A minibinder for a Bacillaceae glutaredoxin domain-containing protein

The target is a glutaredoxin domain-containing protein from Bacillaceae.

Target sequence: MDKEILVYSSNNCSFCAKLKSWLDENNIPYINRDIDVPEIQKEFEKFNIYGIPVIFITDKNTKKTTRIVGFQPDAIKQVLEL

Starting binder sequence: DEEEEEELKIMLEVIEEFLEKDRDRLPKDPKQAFLTAMGYLYVKYDDPELVESLAPRLLNKVKEFYKNQ

Predicted complex (target, then binder):
Amino acid sequence: MDKEILVYSSNNCSFCAKLKSWLDENNIPYINRDIDVPEIQKEFEKFNIYGIPVIFITDKNTKKTTRIVGFQPDAIKQVLEL
Amino acid sequence: DEEEEEELKIMLEVIEEFLEKDRDRLPKDPKQAFLTAMGYLYVKYDDPELVESLAPRLLNKVKEFYKNQ
């Protein structure tokens, strides 16, 4: 896959679980950063994003990063060209 | 603004209903519950700028919910 996928999530978040299950079911590899960990929470706060889950999709060729907040599978499909 | 206040009231009702449904599974930190609820609002309302503008007041509602537990 020519996209890099990073997910900020919490284990206490039902939509976060849905996003991760959806990615797994579609065989989409991703890196999860668990905001339940204090260091990761501080990192996430610097983005000034007021919701989770957050998925960052970076195109390896263009280096463009797309941010999607909340569980939005149709938006993810569009960015991934599925 | 009266229209903005009406939208806030609707969003506050949505958040309270969301928190009530997950009451048994709520995190100890109200900020984490807030982030989860806001993720839901982003999907439910196709107006992210409005959601973000009201975020501080929505956070206060979540804190009040936790205070009344």

All structures and outcomes here are computed, not measured, with binding predicted from a model's assessment of the interface.

1. The first design makes two swaps in the starting binder, Q32R in helix 2 and P48D in helix 3, and its predicted affinity is far higher. The starting binder cannot be placed reliably on the target. Now R32 forms a salt bridge with target D36, hydrogen-bonds to target Q41 and rests against target I35, while D48 forms a salt bridge with target R67. Complementary charges at separate sites plausibly fix the binder's orientation, although the share of each swap is unknown. This design becomes the reference, the running best on which new swaps are made and against which they are judged.

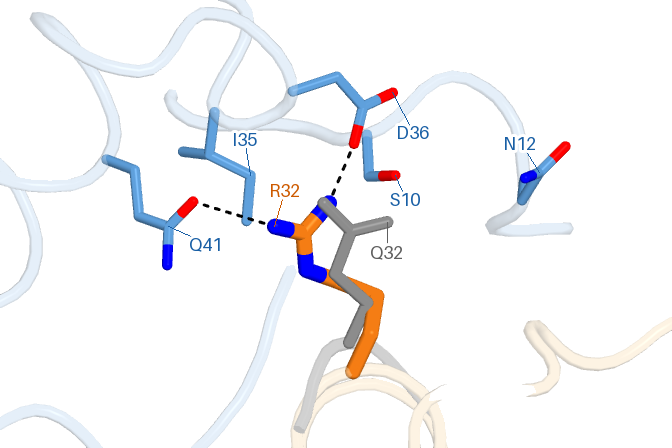
Binder swap Q32R, with the old side chain in gray, the new one in orange, and target S10, N12, I35, D36 and Q41 in blue. Here and below, any dashes link polar atoms that lie close in one sampled model; some don't hold up in repeat predictions, and the text doesn't count them.

2. With Y40F and Y42F, both in helix 2, the design ranks far lower. In the reference, Y40 lies against target F15, while Y42 contacts target Y50, G51 and V69 and hydrogen-bonds to the backbone of that Y50. After the swaps, the model finds no dependable binding arrangement. Phenylalanine keeps the ring but lacks the hydroxyl, so the lost hydrogen bond at position 42 is a reasonable suspect, though the two swaps are not separated. Neither is kept.

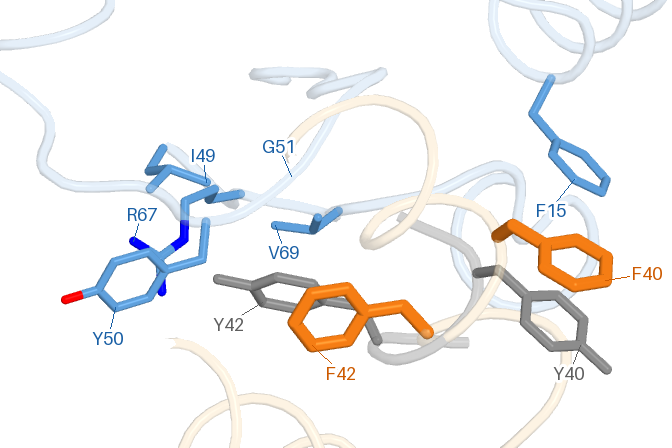
Binder swaps Y40F and Y42F, with target F15, I49, Y50, G51, R67 and V69.

3. Y40V on its own leaves predicted affinity about the same. Valine meets target F15, as the tyrosine does in the reference. This suggests that a small hydrophobic side chain is enough here, and that neither the ring nor the hydroxyl is essential. It also points toward Y42F as the cause of the drop in design 2. With nothing gained, the reference retains Y40.

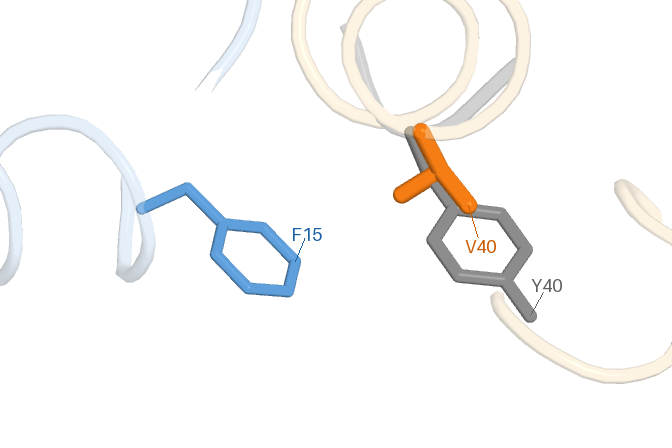
Binder swap Y40V beside target F15.

4. Pairing K31R in helix 2 with E49P in helix 3 gives a poorer predicted binder. Neither original residue has a lasting contact with the target; R31 now just grazes target E45, and P49 stays out of contact. Elsewhere, binder D47 gains a hydrogen bond to target Q72, but binder Y42 loses its hydrogen bond to the target backbone and its packing with target Y50 and G51. Proline restricts the backbone and may shift helix 3 enough to disturb neighbouring helix 2, but a role for K31R is not excluded. The reference stands.

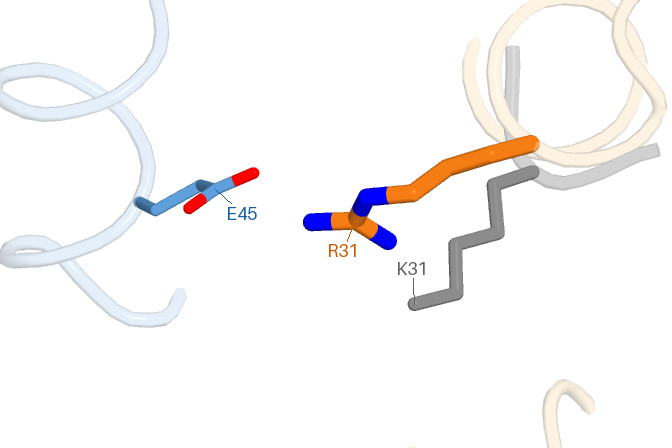
Binder swap K31R beside target E45.

5. The single swap M38Q, in helix 2, makes predicted affinity far lower. M38 sits against the target's Y50 in the reference, whereas the glutamine variant has no trustworthy placement. The two side chains are similar in length, but glutamine ends in a polar amide that is costly to bury without hydrogen-bond partners. The likely lesson is that this aromatic part of the target needs a nonpolar neighbour. M38 stays.

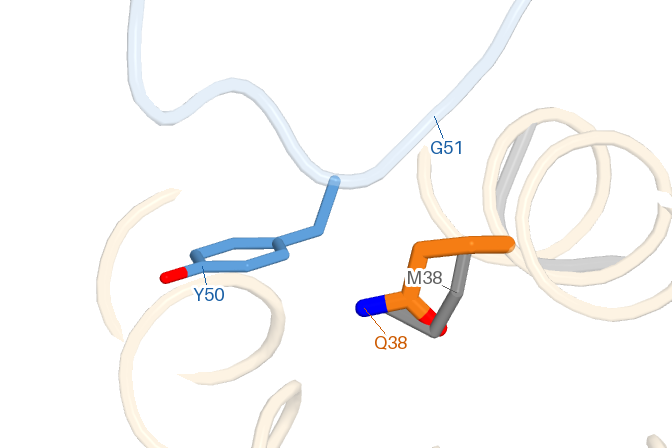
Binder swap M38Q, with target Y50 and G51.

6. A design carrying F34Y in helix 2 and D48K in helix 3 is predicted to bind far more weakly. Beforehand, F34 only brushes target Y50 and D48 pairs with target R67; afterward, the binder's position is uncertain. Lysine puts a positive charge where an acid faced the target's arginine, so repulsion in place of a salt bridge is the simplest reading. The added hydroxyl at position 34 could also contribute. Both swaps are dropped.

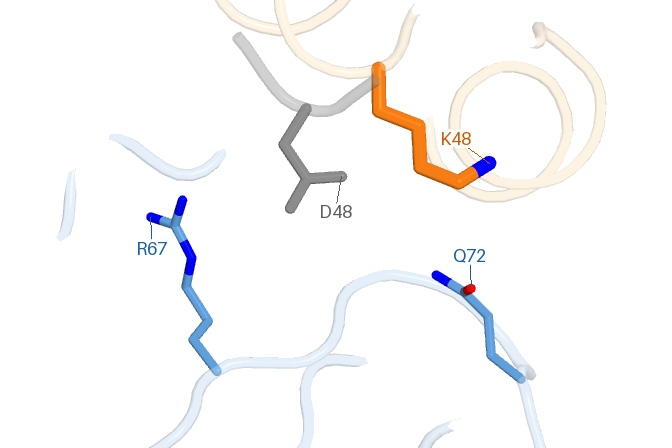
Binder swap D48K, with target R67 and Q72.

7. T36N, in helix 2, yields a better predicted binder. Threonine makes only glancing contact with target N12, C13, F15 and I52. Asparagine hydrogen-bonds to the backbone of target N12 and settles against target C13. Its amide reaches farther than the threonine hydroxyl, which probably lets it satisfy a backbone group in this target loop. Because the swap is made alone, the gain belongs to it, and N36 enters the reference.

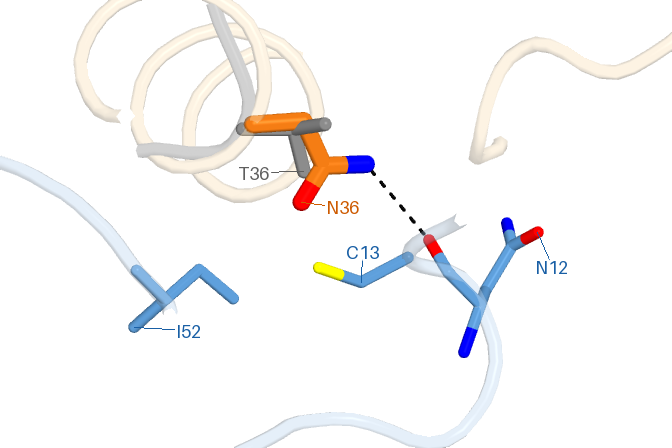
Binder swap T36N, with target N12, C13 and I52.

8. When L41V and Y45F are made together in helix 2, the design ranks higher. Neither position holds a steady contact with the target, before or after. The change appears elsewhere, as binder L35 comes into contact with target F44. A smaller side chain at 41 and a less polar one at 45 may adjust how the helix sits, but that is an inference, and neither swap can be credited alone. Both are carried forward.

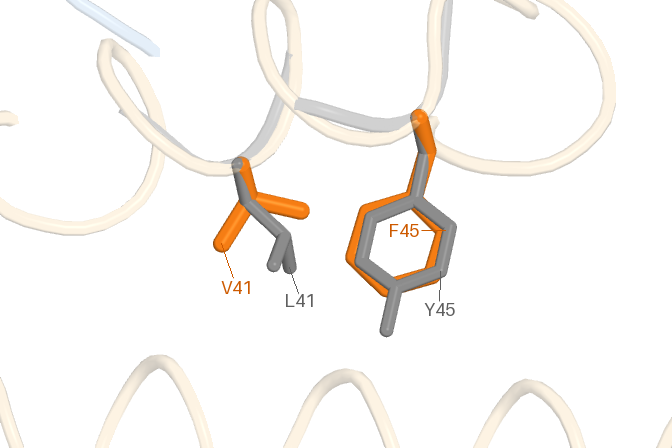
Binder swaps L41V and Y45F, with no target residue close enough to be drawn.

9. Predicted affinity is far lower with R32M and M38I, both in helix 2. In the reference, R32 lies along target I35, hydrogen-bonds to its backbone and to target Q41, and makes the salt bridge with target D36. M38 contacts target Y50. The new design no longer docks convincingly. Methionine cannot reproduce the charge or hydrogen-bond donors of arginine, and isoleucine, shorter and branched near the backbone, may fit target Y50 less well than methionine. Either could account for the drop, and neither is adopted.

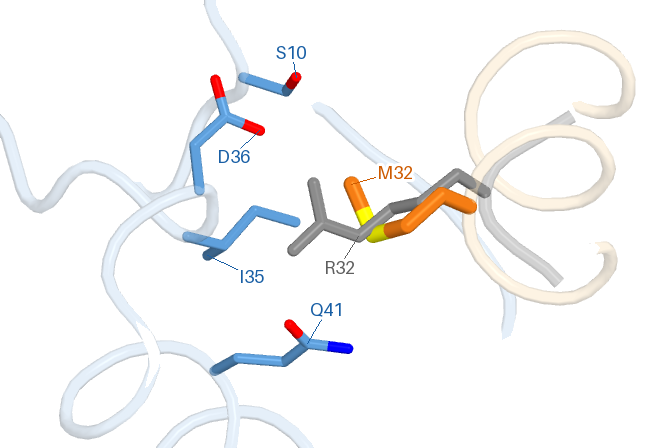
Binder swap R32M, with target S10, I35, D36 and Q41.

10. Y42V in helix 2 and A55I in helix 3 produce a much poorer predicted binder. V42 still reaches target V69, but gives up the tyrosine's contacts with target Y50 and G51, including the backbone hydrogen bond. I55 touches target Y50, as the alanine does. The losses spread: binder M38 and E52 both leave target Y50, and binder D48 loses its salt bridge with target R67. Valine may be too short to hold this region together, or the bulkier isoleucine may push it apart. The reference keeps Y42 and A55.

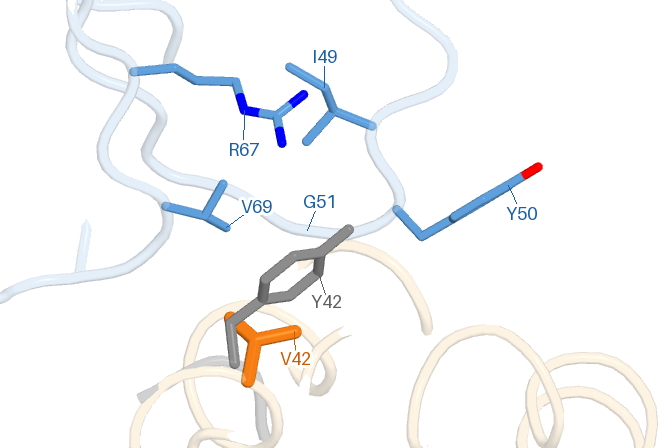
Binder swap Y42V, with target I49, Y50, G51, R67 and V69.

11. This design combines D1N, at the binder's amino terminus, with Y40V in helix 2, and is predicted to bind more tightly. Position 1 has no stable target contact as either residue, and position 40 meets target F15 as either tyrosine or valine. Since Y40V is neutral in design 3, the gain might come from removing the negative charge at position 1. However, the reference has since changed at nearby positions 36, 41 and 45, so valine may suit its new surroundings. The contacts do not settle the matter. Both swaps join the reference.

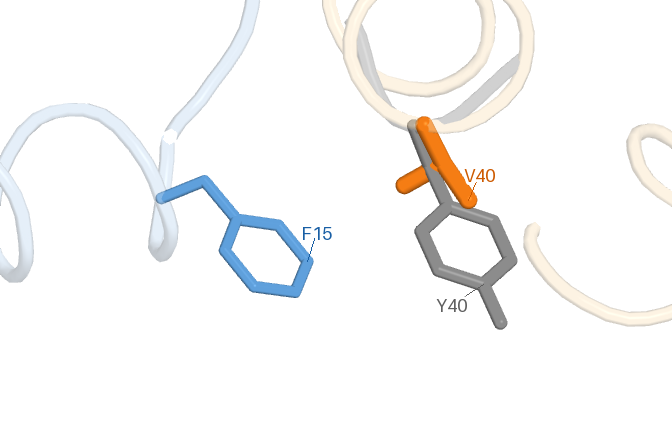
Binder swap Y40V, shown with target F15.

12. K63E, in helix 3, ranks about level with the reference. Neither lysine nor glutamate engages the target here, and a new contact between binder P27 and target N12 brings no evident benefit. Charge reversal is presumably tolerated because this position, unlike 48, has no partner across the interface. The reference is unchanged.

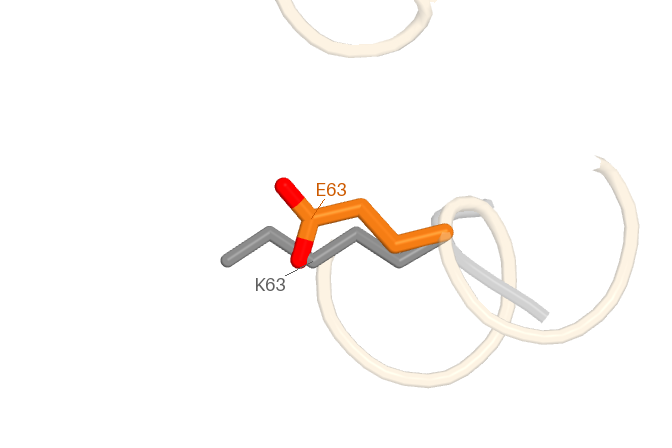
Binder swap K63E, with no target residue near enough to appear.

13. With K31R in helix 2, plus L59F and K63E in helix 3, predicted affinity is higher. None of these positions makes a persistent target contact before or after, so the contacts offer no explanation. K63E is neutral alone in design 12, which hints at K31R, L59F or the combination, perhaps acting through the binder's own fold. The presence of R31 in this design also makes E49P the likelier cause of the decline in design 4. All three swaps are kept.

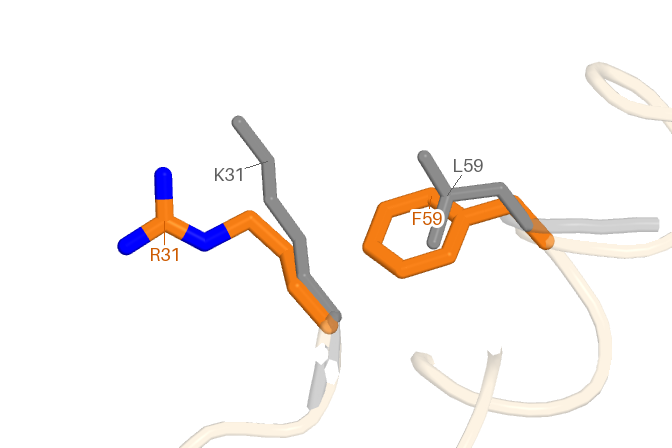
Binder swaps K31R and L59F, with no target residue within drawing distance.

14. Swapping F18I in helix 1 and R25D in a loop makes little difference to predicted binding. F18 only skims target F15, and isoleucine lets go of that marginal contact. Position 25 has no regular target partner with either charge. Neither original side chain appears to contribute much to the interface, and the swaps are not carried forward.

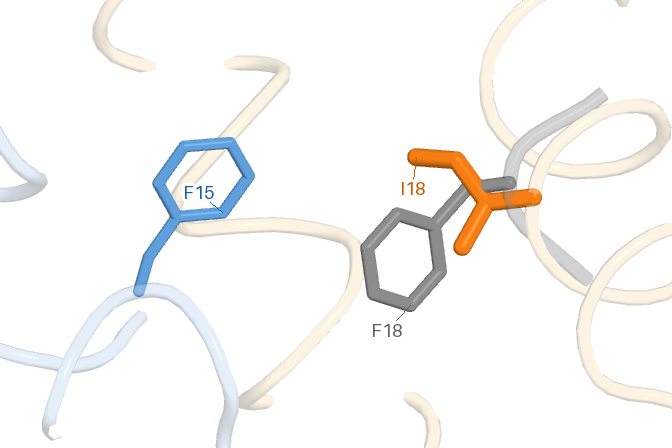
Binder swap F18I, with target F15.

15. E4D in helix 1 together with L58F in helix 3 ranks far lower. Neither position is in steady contact with the target in either design. Binder P27 gains a contact with target N12, and binder P56 gains one with target Y50, so added contacts need not mean a better prediction. They do not explain the drop, although they could reflect a rearrangement of the binder around the larger side chain at 58. The reference stays as it is.

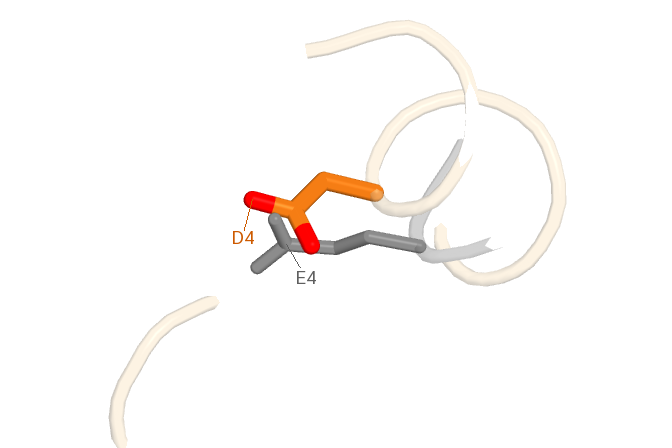
Binder swap E4D, with no target residue close enough to show.

16. S53K and L58F, both in helix 3, give a design predicted to bind much more weakly. Old and new residues alike lack a lasting target contact, and again binder P27 meets target N12 and binder P56 meets target Y50. The same shift and a similarly large drop in two designs sharing L58F make that swap the leading suspect, though it is never tested alone. Phenylalanine may crowd the packing between the binder's helices and distort the face presented to the target. Neither swap is kept.

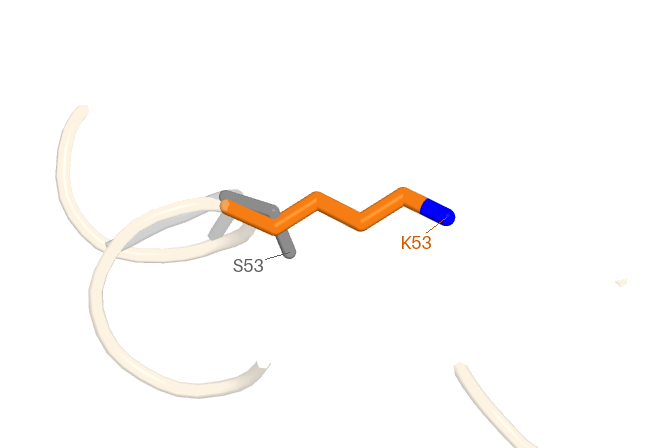
Binder swap S53K, with no target residue near enough to be drawn.

The best design overall is design 13, which ranks far higher than the starting binder and has a confidently predicted interface. It carries D1N, K31R, Q32R, T36N, Y40V, L41V, Y45F, P48D, L59F and K63E.

Final binder sequence: NEEEEEELKIMLEVIEEFLEKDRDRLPKDPRRAFLNAMGVVYVKFDDDELVESLAPRLFNKVEEFYKNQ

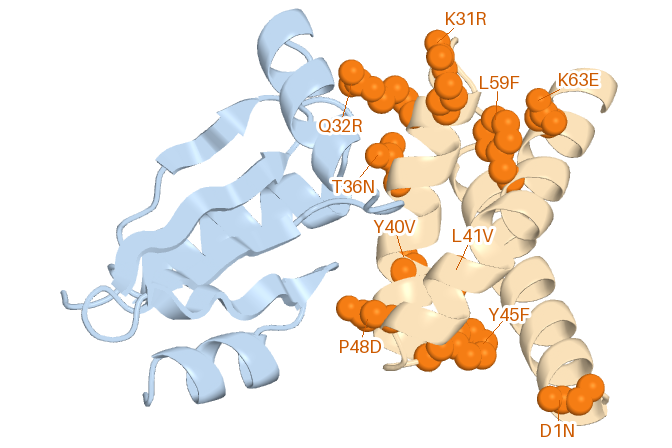
The whole final complex, with the target in pale blue, the binder in pale orange, and side chains that differ from the start as orange spheres.

For this target, the predictions favor an interface carried by helix 2 and supported by helix 3, with a largely hydrophobic centre around target Y50. Binder F34, L35, M38, Y42, E52 and A55 all contact that tyrosine. Position 38 appears to need a flexible nonpolar side chain, and position 42 a tyrosine that can both pack and hydrogen-bond to the target backbone. Binder L35 also contacts target G51 and I52, forming a backbone-to-backbone hydrogen bond with the latter. Small hydrophobic residues serve at binder position 40, against target F15, and at position 43, against target G70 and Q72.

Around this centre, the predictions favor matched polar groups: arginine at binder position 32 for target I35, D36 and Q41, asparagine at 36 for the backbone of target N12, and acids at 48 and 52 for target R67. They disfavor a polar amide at 38. On the less direct evidence of paired swaps, they also argue against removing the arginine at 32, replacing the tyrosine at 42, reversing the charge at 48, and placing proline at 49 or phenylalanine at 58.